The target was a universal stress protein from Halobacteria.

Target sequence: MYDAILCPTDGSAGSAAATEQACGLAALTGARVHALFVVDEGIAGADEWDVVVEREEARGERALYAVAEAAAARGVECELHLRRGRPHEEILDAAADYGVDLIAMGTHGRTGIGRFIAAGSVAERVVRYSELPVLTAHVGE

Starting nanobody, numbered sequentially along the chain: QLQLVESGGGLVQAGGSMRLSCAASRNIKNFRVGWHRQAPGKQRELVAKIFGDYPRYADSVKGRFTISRDNTKNTVYLQMNSLKVEDTAVYYCAALDILEGETYWGQGTQVTVSS

In silico complex, binder last:
């Protein structure tokens, strides 16, 4: 039984698949969903809070809206979160901070290729370092 | 329907500090919230915004102002330090409903910084 599920999203088809699985499980168990978008700290220089960063923030807000819509469609309570940092680090920190008991992730991030967790990927690092169960979802072919 | 009520404004000397509060009539945990200000004869401008635990600031206030929120009290704060005369304005609390796309505004609170 799960009480709280962390659902990282990057706006990709892979994260959308994980979101659907997480929301379905939350509806069955009564869990709430914590949706998370991480603005990758490497997209701009330290002194450039500029158009590129704002574009990623806007993209993140839209991705989080999509998770909220999926949750609402199933009567699932959803909290929306945005962070900036290294994606795998922020995901693991958020899992602890929000007190979740499951992390739901896609296997095809924004690069979108392959049926397996790629070495060095955000999902691979989360699976490797997580003390919690990690549910992975694959985009159908 | 969401109502926002600002408080904490007033008169302060340059170099001083002031904290503004914005009380929301209901839960705003999934809202993007922020502070705007409008000086006499100028257009309203964004000062600071926060979504979740991710704050952003206008360049003119970075390092001097801090936005925060307490979701258990449905309240948003703006801590203003090292105030300058040019910070004089009516400060407005705003909240954007992420799900519905609507923006709600408070009535504003006057901040006056004297030399």
């Amino acid at each position: 039984m799960y009480d709280a599920i962390l659902c990282p999203t990057d706006g990709s088809a892979g994260s959308a698949a994980a979101t659907e699985q997480a929301c379905g499980l939350a509806a069955l168990t009564g869990a709430r969903v914590h949706a998370l978008f991480v603005v990758d700290e490497g997209i701009a220089g330290a002194d450039e809070w500029d158009v590129v960063v704002e574009r990623e923030e806007a993209r993140g807000e839209r991705a989080l809206y999509a998770v909220a819509e999926a949750a609402a469609a199933r009567g699932v309570e959803c909290e929306l979160h945005l962070r900036r940092g290294r994606p795998h680090e922020e995901i693991l920190d958020a899992a602890a901070d929000y007190g979740v008991d499951l992390i739901a992730m896609g296997t095809h991030g924004r690069t979108g290729i392959g049926r397996f967790i790629a070495a060095g990927s955000v999902a691979e690092r989360v699976v490797r370092y997580s003390e919690l169960p990690v549910l992975t979802a694959h985009v159908g072919e | 329907q969401l109502q926002l009520v600002e408080s904490g404004g007033g008169l302060v000397q340059a170099g001083g500090s002031m904290r503004l509060s914005c009380a929301a009539s209901r839960n705003i945990k999934n809202f993007r919230v922020g502070w705007h200000r409008q000086a006499p004869g100028k257009q309203r401008e964004l000062v600071a915004k926060i979504f979740g635990d991710y704050p952003r600031y206008a360049d003119s206030v970075k390092g001097r102002f801090t936005i925060s929120r307490d979701n258990t009290k449905n309240t948003v704060y703006l801590q203003m330090n090292s105030l300058k005369v040019e910070d004089t304005a009516v400060y407005y609390c705003a909240a954007l409903d992420i799900l519905e796309g609507e923006t709600y505004w408070g009535q504003g609170t006057q901040v006056t910084v004297s030399s």

All structures and effects on binding were computed, and would have to be confirmed by experiment.

## Variant 1: G52Y, Y54N and L99V

Together, G52Y and Y54N in CDR2 and L99V in CDR3 were expected to reduce affinity greatly relative to the starting nanobody, which remained the template. Binder Y54 had hydrogen-bonded to target E57 and rested against target strand residues L82, R83 and R84. Binder G52 had grazed target L80, and binder L99 had touched target A68. The variant could not be placed reliably, and no single edit could be blamed.

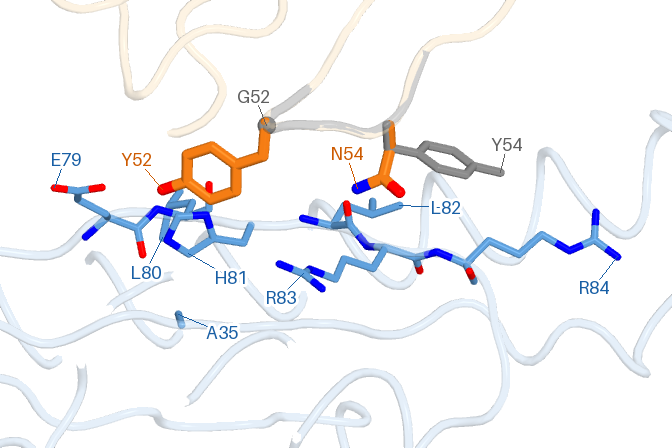
Y54N and G52Y overlaid on the template's pose near target L80 to R84, with old side chains gray, new ones orange and target residues blue. Here and below, any dashes link polar atoms that lie close in one sampled model; the text counts only contacts that most of the models share.

## Variant 2: Y54F

Y54F was expected to reduce affinity and was not kept. Phenylalanine preserved the ring but lacked the hydroxyl for hydrogen bonding to target E57. The binding geometry became uncertain, suggesting that this bond helped to position CDR2.

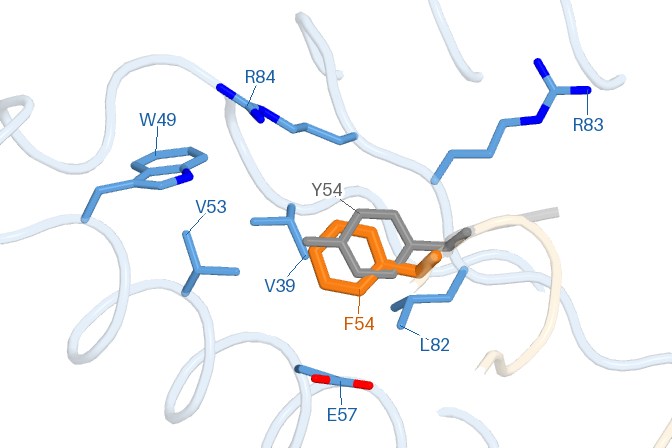
Y54F with target E57, L82, R83 and R84.

## Variant 3: L99K

An enhancement of affinity was expected from L99K, which became part of the template. Leucine had contacted target A68, whereas lysine lay against Y65 and formed a salt bridge with E69 on the same target helix. Its long, positively charged side chain plausibly suited an aromatic ring beside an acid. Elsewhere, binder D53 gained a backbone-to-backbone hydrogen bond with target L80, and binder I98 reached target R62.

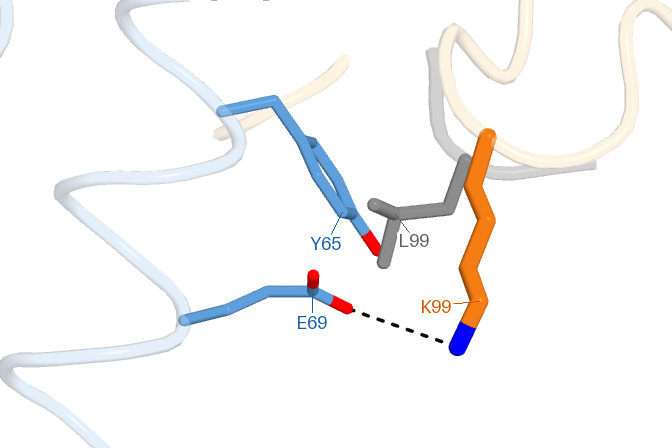
L99K with target Y65 and E69, the previous binder overlaid on the new pose.

## Variant 4: N30T, Y54I and R56E

The combination of N30T, Y54I and R56E was expected to reduce affinity sharply and was discarded. In the template, CDR1 residue N30 touched target Y65, while binder Y54 and R56 engaged target E57 through a hydrogen bond and a salt bridge, respectively. No dependable complex emerged. Removing those polar partners and placing an acid near E57 offered a possible explanation, although the edits were not separated.

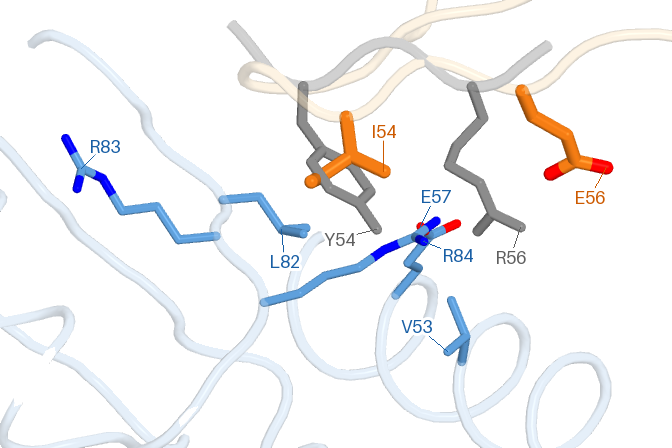
Y54I and R56E with target V53, E57 and L82 to R84.

## Variant 5: Y54F

On the template carrying K99, Y54F was expected to reduce affinity greatly and was again rejected. The binder's position was unresolved. As before, a ring able to cover target L82 and R84 seemed insufficient without the hydroxyl directed at target E57.

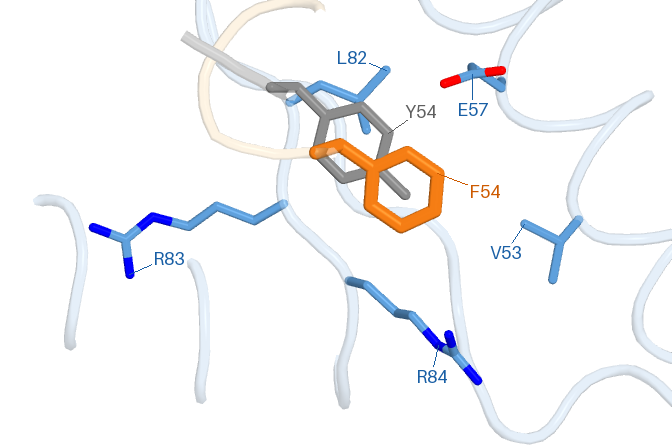
Y54F with target V53, E57 and L82 to R84.

## Variant 6: K29L, F51K and K99Y

A large reduction in affinity was expected for K29L, F51K and K99Y, so the template stood. Binder K29 had hydrogen-bonded to the backbone of target C78, binder F51 had nestled against target E61, L64 and L80, and binder K99 had paired with target E69. A charge beside those leucines may have been costly, but with simultaneous edits and no reliable structure, the cause remained open.

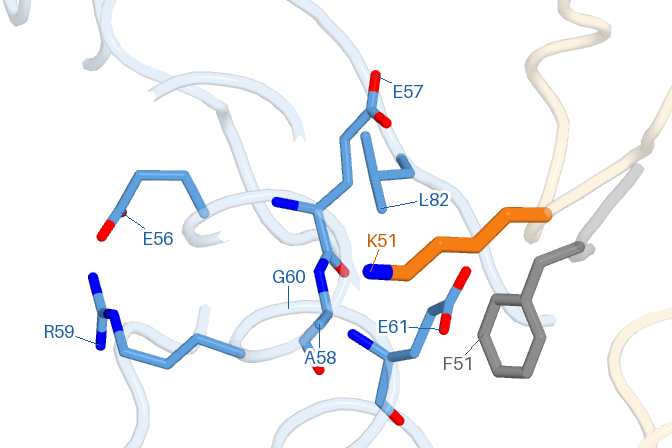
F51K overlaid on the template's pose, with target E57, E61 and L82.

## Variant 7: F51M

F51M was expected to reduce affinity and was not retained. Methionine kept the contact with target L80 but exchanged target E61 and L64 for L82. The binder shifted, gaining salt bridges from its K29 and K49 to target E77 and E57, respectively, while losing hydrogen bonds to the target backbone at C78 and L80. The flexible side chain probably filled the space between helix and strand less well than the phenyl ring.

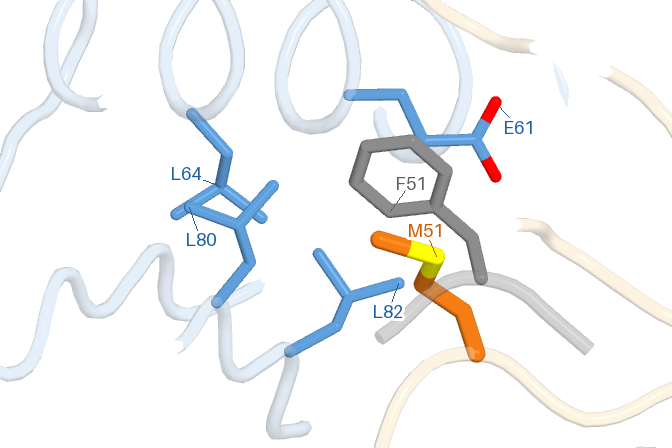
F51M with target E61, L64, L80 and L82.

## Variant 8: D53L

Reduced affinity was expected from the CDR2 edit D53L, which was set aside. Aspartate had hydrogen-bonded to target H81 and the backbone of target L82, while its own backbone paired with that of target L80. Leucine made no lasting contact, and the binder moved, losing the bond from its K29 to target C78. This strand edge appeared to favor a small polar partner.

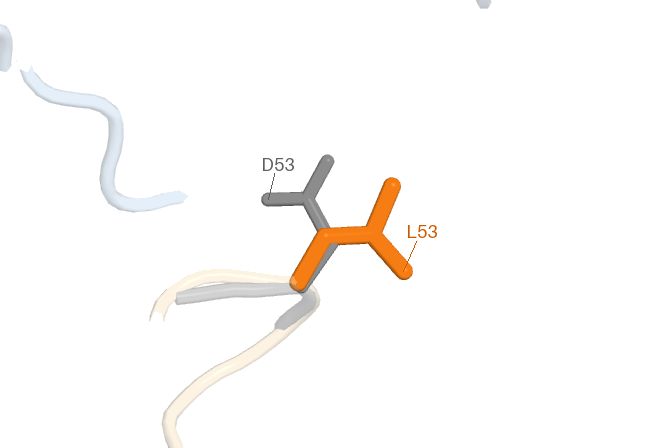
D53L with the previous binder overlaid on the new pose and no target residue near enough to draw.

## Variant 9: K29H, Y54L and I98N

Jointly, K29H, Y54L and I98N were expected to reduce affinity severely, and none was kept. Leucine could not reproduce the tyrosine's hydrogen bond to target E57, and asparagine offered less nonpolar surface where binder I98 had met target E61, R62 and Y65. Histidine may also have been too short to reach target C78. No trustworthy arrangement was obtained to distinguish these effects.

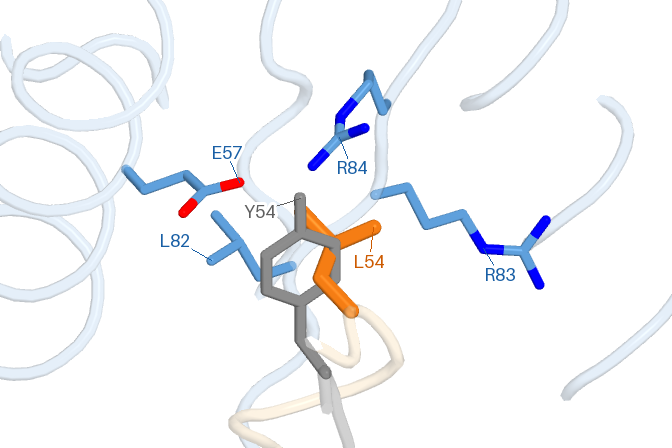
Y54L with target E57, L82, R83 and R84.

## Variant 10: R56N

By itself, R56N in CDR2 was expected to reduce affinity greatly, leaving the template unchanged. Arginine had lain along target E57 and formed a salt bridge with it. With the shorter, neutral asparagine, the binder had no well-defined placement, which pointed to a need for reach and positive charge here.

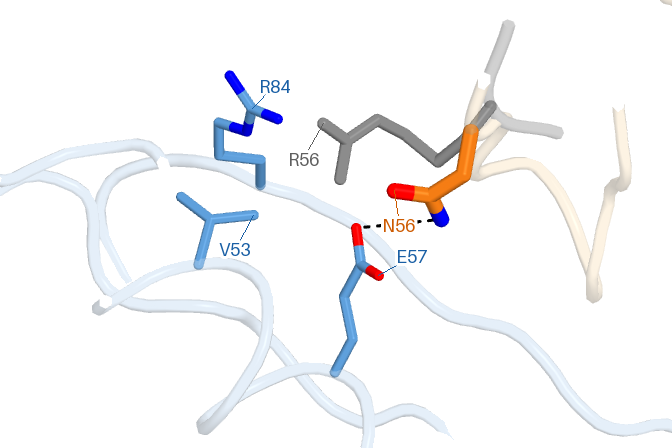
R56N with target V53, E57 and R84.

## Variant 11: R32G

R32G in CDR1 was expected to reduce affinity steeply and was dropped. Glycine removed the side chain that had formed a salt bridge with target E61, and the complex could not be modelled with confidence. Loss of that charge pair was the likely cause, though added loop flexibility may have contributed.

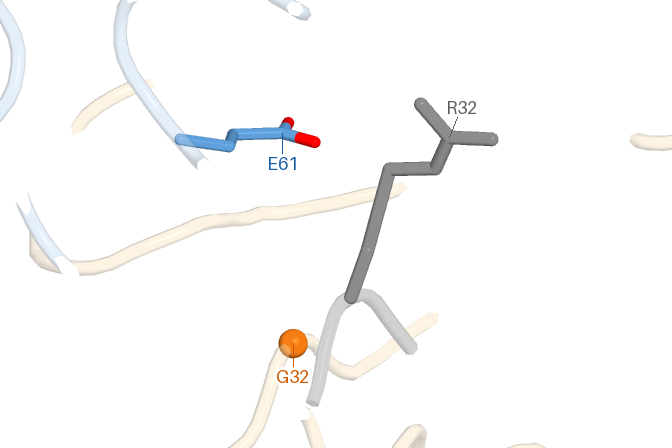
R32G with target E61.

## Variant 12: Y54E

Affinity was expected to be much reduced by Y54E, which was not adopted. The edit removed the ring lying across target L82 and R84 and replaced a hydrogen-bond donor to target E57 with a like charge. No credible binding mode resulted, consistent with a need for both ring and hydroxyl.

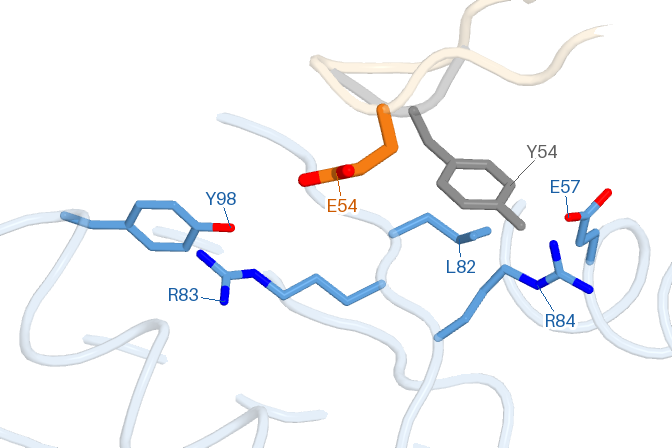
Y54E with target E57, L82, R83, R84 and Y98.

## Variant 13: N30F

N30F in CDR1 was expected to enhance affinity greatly and joined L99K in the template. Asparagine had touched only target Y65, whereas phenylalanine also reached target A68 and L80. The ring presumably covered a hydrophobic patch spanning helix and strand that a small amide matched poorly. Binder K29 also gained a salt bridge with target E79.

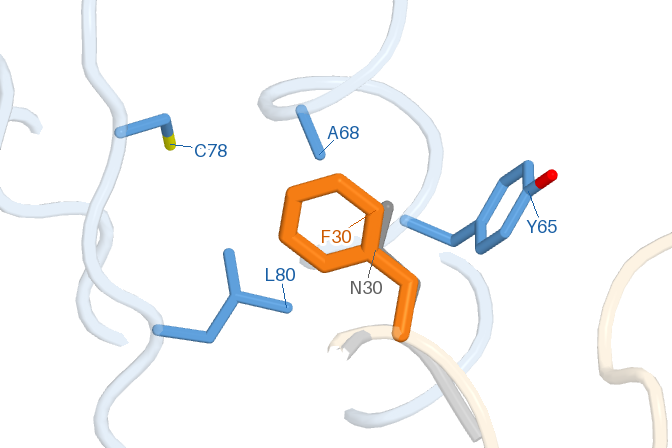
N30F with target Y65, A68, C78 and L80.

## Variant 14: F51I, L96F and E100D

The set F51I, L96F and E100D was expected to reduce affinity and was not carried forward. Isoleucine still met target E61 but lost target L64 and L80. In CDR3, F96 only brushed target E61, and position 100 remained without a stable contact. Binder I98 also parted from target R62, and binder K99 from target E69. Poorer filling at position 51 would agree with F51M, but was not isolated here.

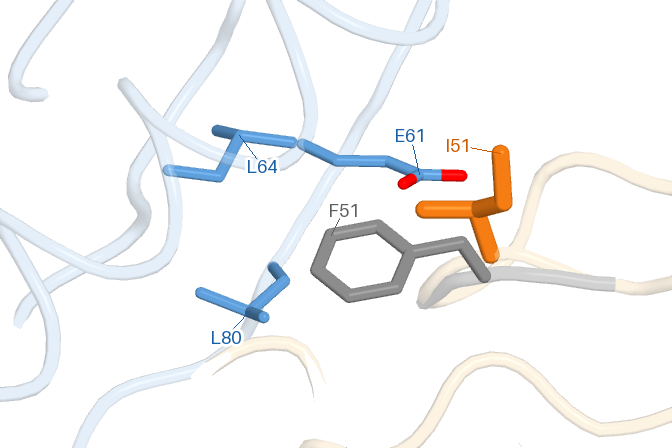
F51I with target E61, L64 and L80.

## Variant 15: F51W, D53L and I98L

With F51W, D53L and I98L, a major reduction in affinity was expected, and the template was retained. The binder's orientation was uncertain. D53L, already unfavorable alone, removed the side chain that bonded to target H81 and L82. Tryptophan may additionally have crowded target L64 and L80, and binder L98 may have fitted the target helix differently.

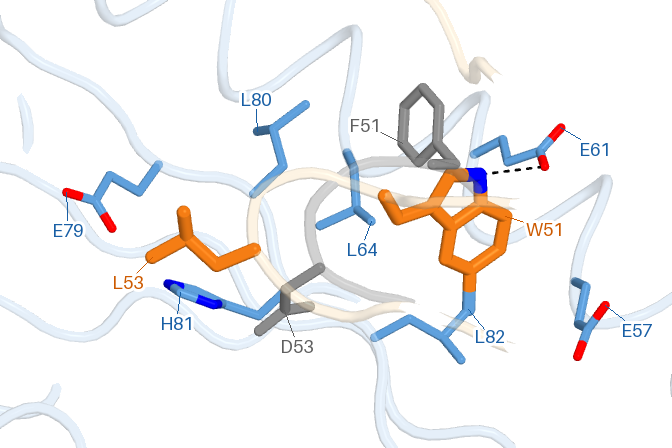
F51W and D53L with target E61, L64, L80, H81 and L82.

## Variant 16: K29R, L96Y and E102G

Combined, K29R, L96Y and E102G were expected to enhance affinity, and all entered the template. Binder R29 kept the hydrogen bond to the backbone of target C78 but not the salt bridge with target E79. Neither CDR3 position contacted the target steadily before or after.

Elsewhere, binder L46 and K49 met the target loop residue W49, and K49 paired with target E54. In exchange, binder D53 lost its backbone bond to target L80, binder I98 left target Y65, and binder K99 lost its salt bridge with target E69. These mixed changes did not clearly explain the gain or identify the edit responsible.

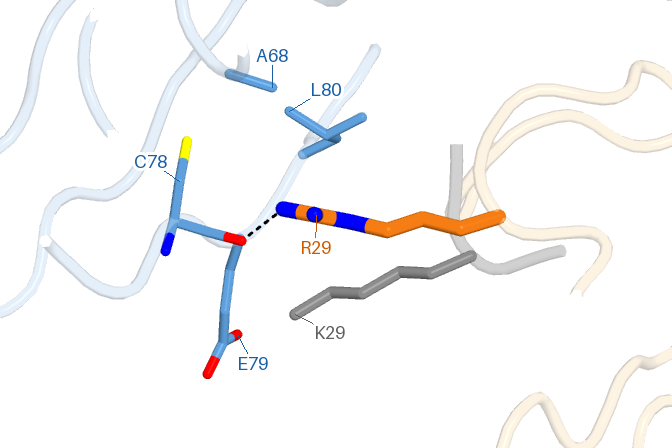
K29R with target A68, C78, E79 and L80.

## Variant 17: F51N

F51N was expected to reduce affinity drastically and was rejected. Phenylalanine had sat against target E61 and L80, and asparagine left the binder without a convincing placement. A small polar group probably could not replace the ring's broad nonpolar surface.

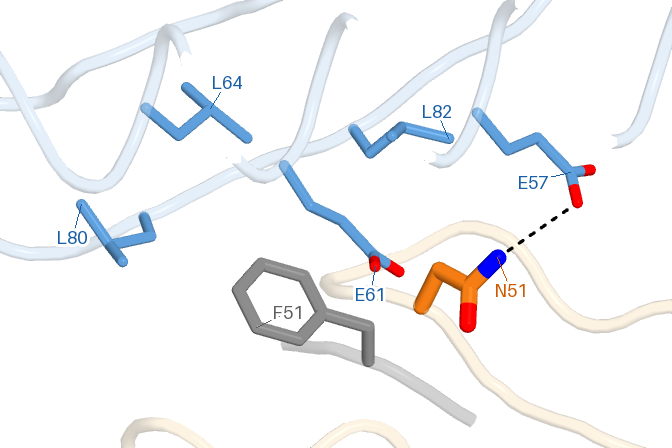
F51N with target E57, E61, L64, L80 and L82.

## Variant 18: A58S

The CDR2 edit A58S was expected to leave affinity essentially unchanged, so the template kept alanine. Both side chains rested against target W49, and the added hydroxyl found no evident partner.

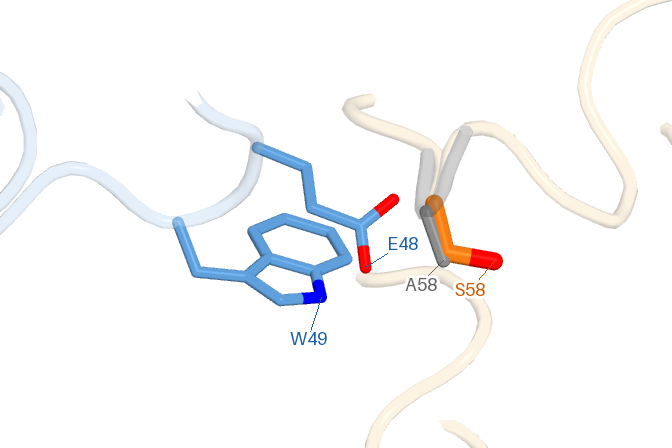
A58S with target E48 and W49.

## Final design and target preferences

The best design was variant 16, carrying K29R, N30F, L96Y, L99K and E102G. Together these edits were expected to enhance affinity greatly over the start, and the interface was predicted with confidence.

Final sequence: QLQLVESGGGLVQAGGSMRLSCAASRNIRFFRVGWHRQAPGKQRELVAKIFGDYPRYADSVKGRFTISRDNTKNTVYLQMNSLKVEDTAVYYCAAYDIKEGGTYWGQGTQVTVSS

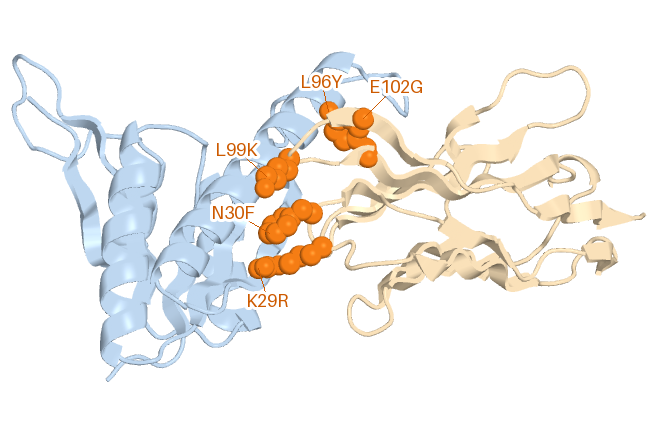
The final complex, with the target pale blue, the binder pale orange and side chains that differ from the start as orange spheres.

The predictions favored a binder that covered the nonpolar surface between the target's helix and strand while pairing with the helix's acids. Phenylalanine was preferred at binder position 30, against target Y65, A68 and L80, and at position 51, against target E61 and L80. Binder R32 and R56 supplied positive charge to target E61 and E57, respectively. Binder Y54 combined a ring on the strand with a hydroxyl for target E57, and binder D53 provided a short polar partner for target H81 and the L82 backbone. Lysine was favored over leucine at binder position 99, beside target Y65, although its salt bridge did not persist.

The same predictions argued against removing the arginine at binder position 32 or 56, losing even the hydroxyl of Y54, making position 53 hydrophobic, or replacing F51 with a flexible or polar side chain.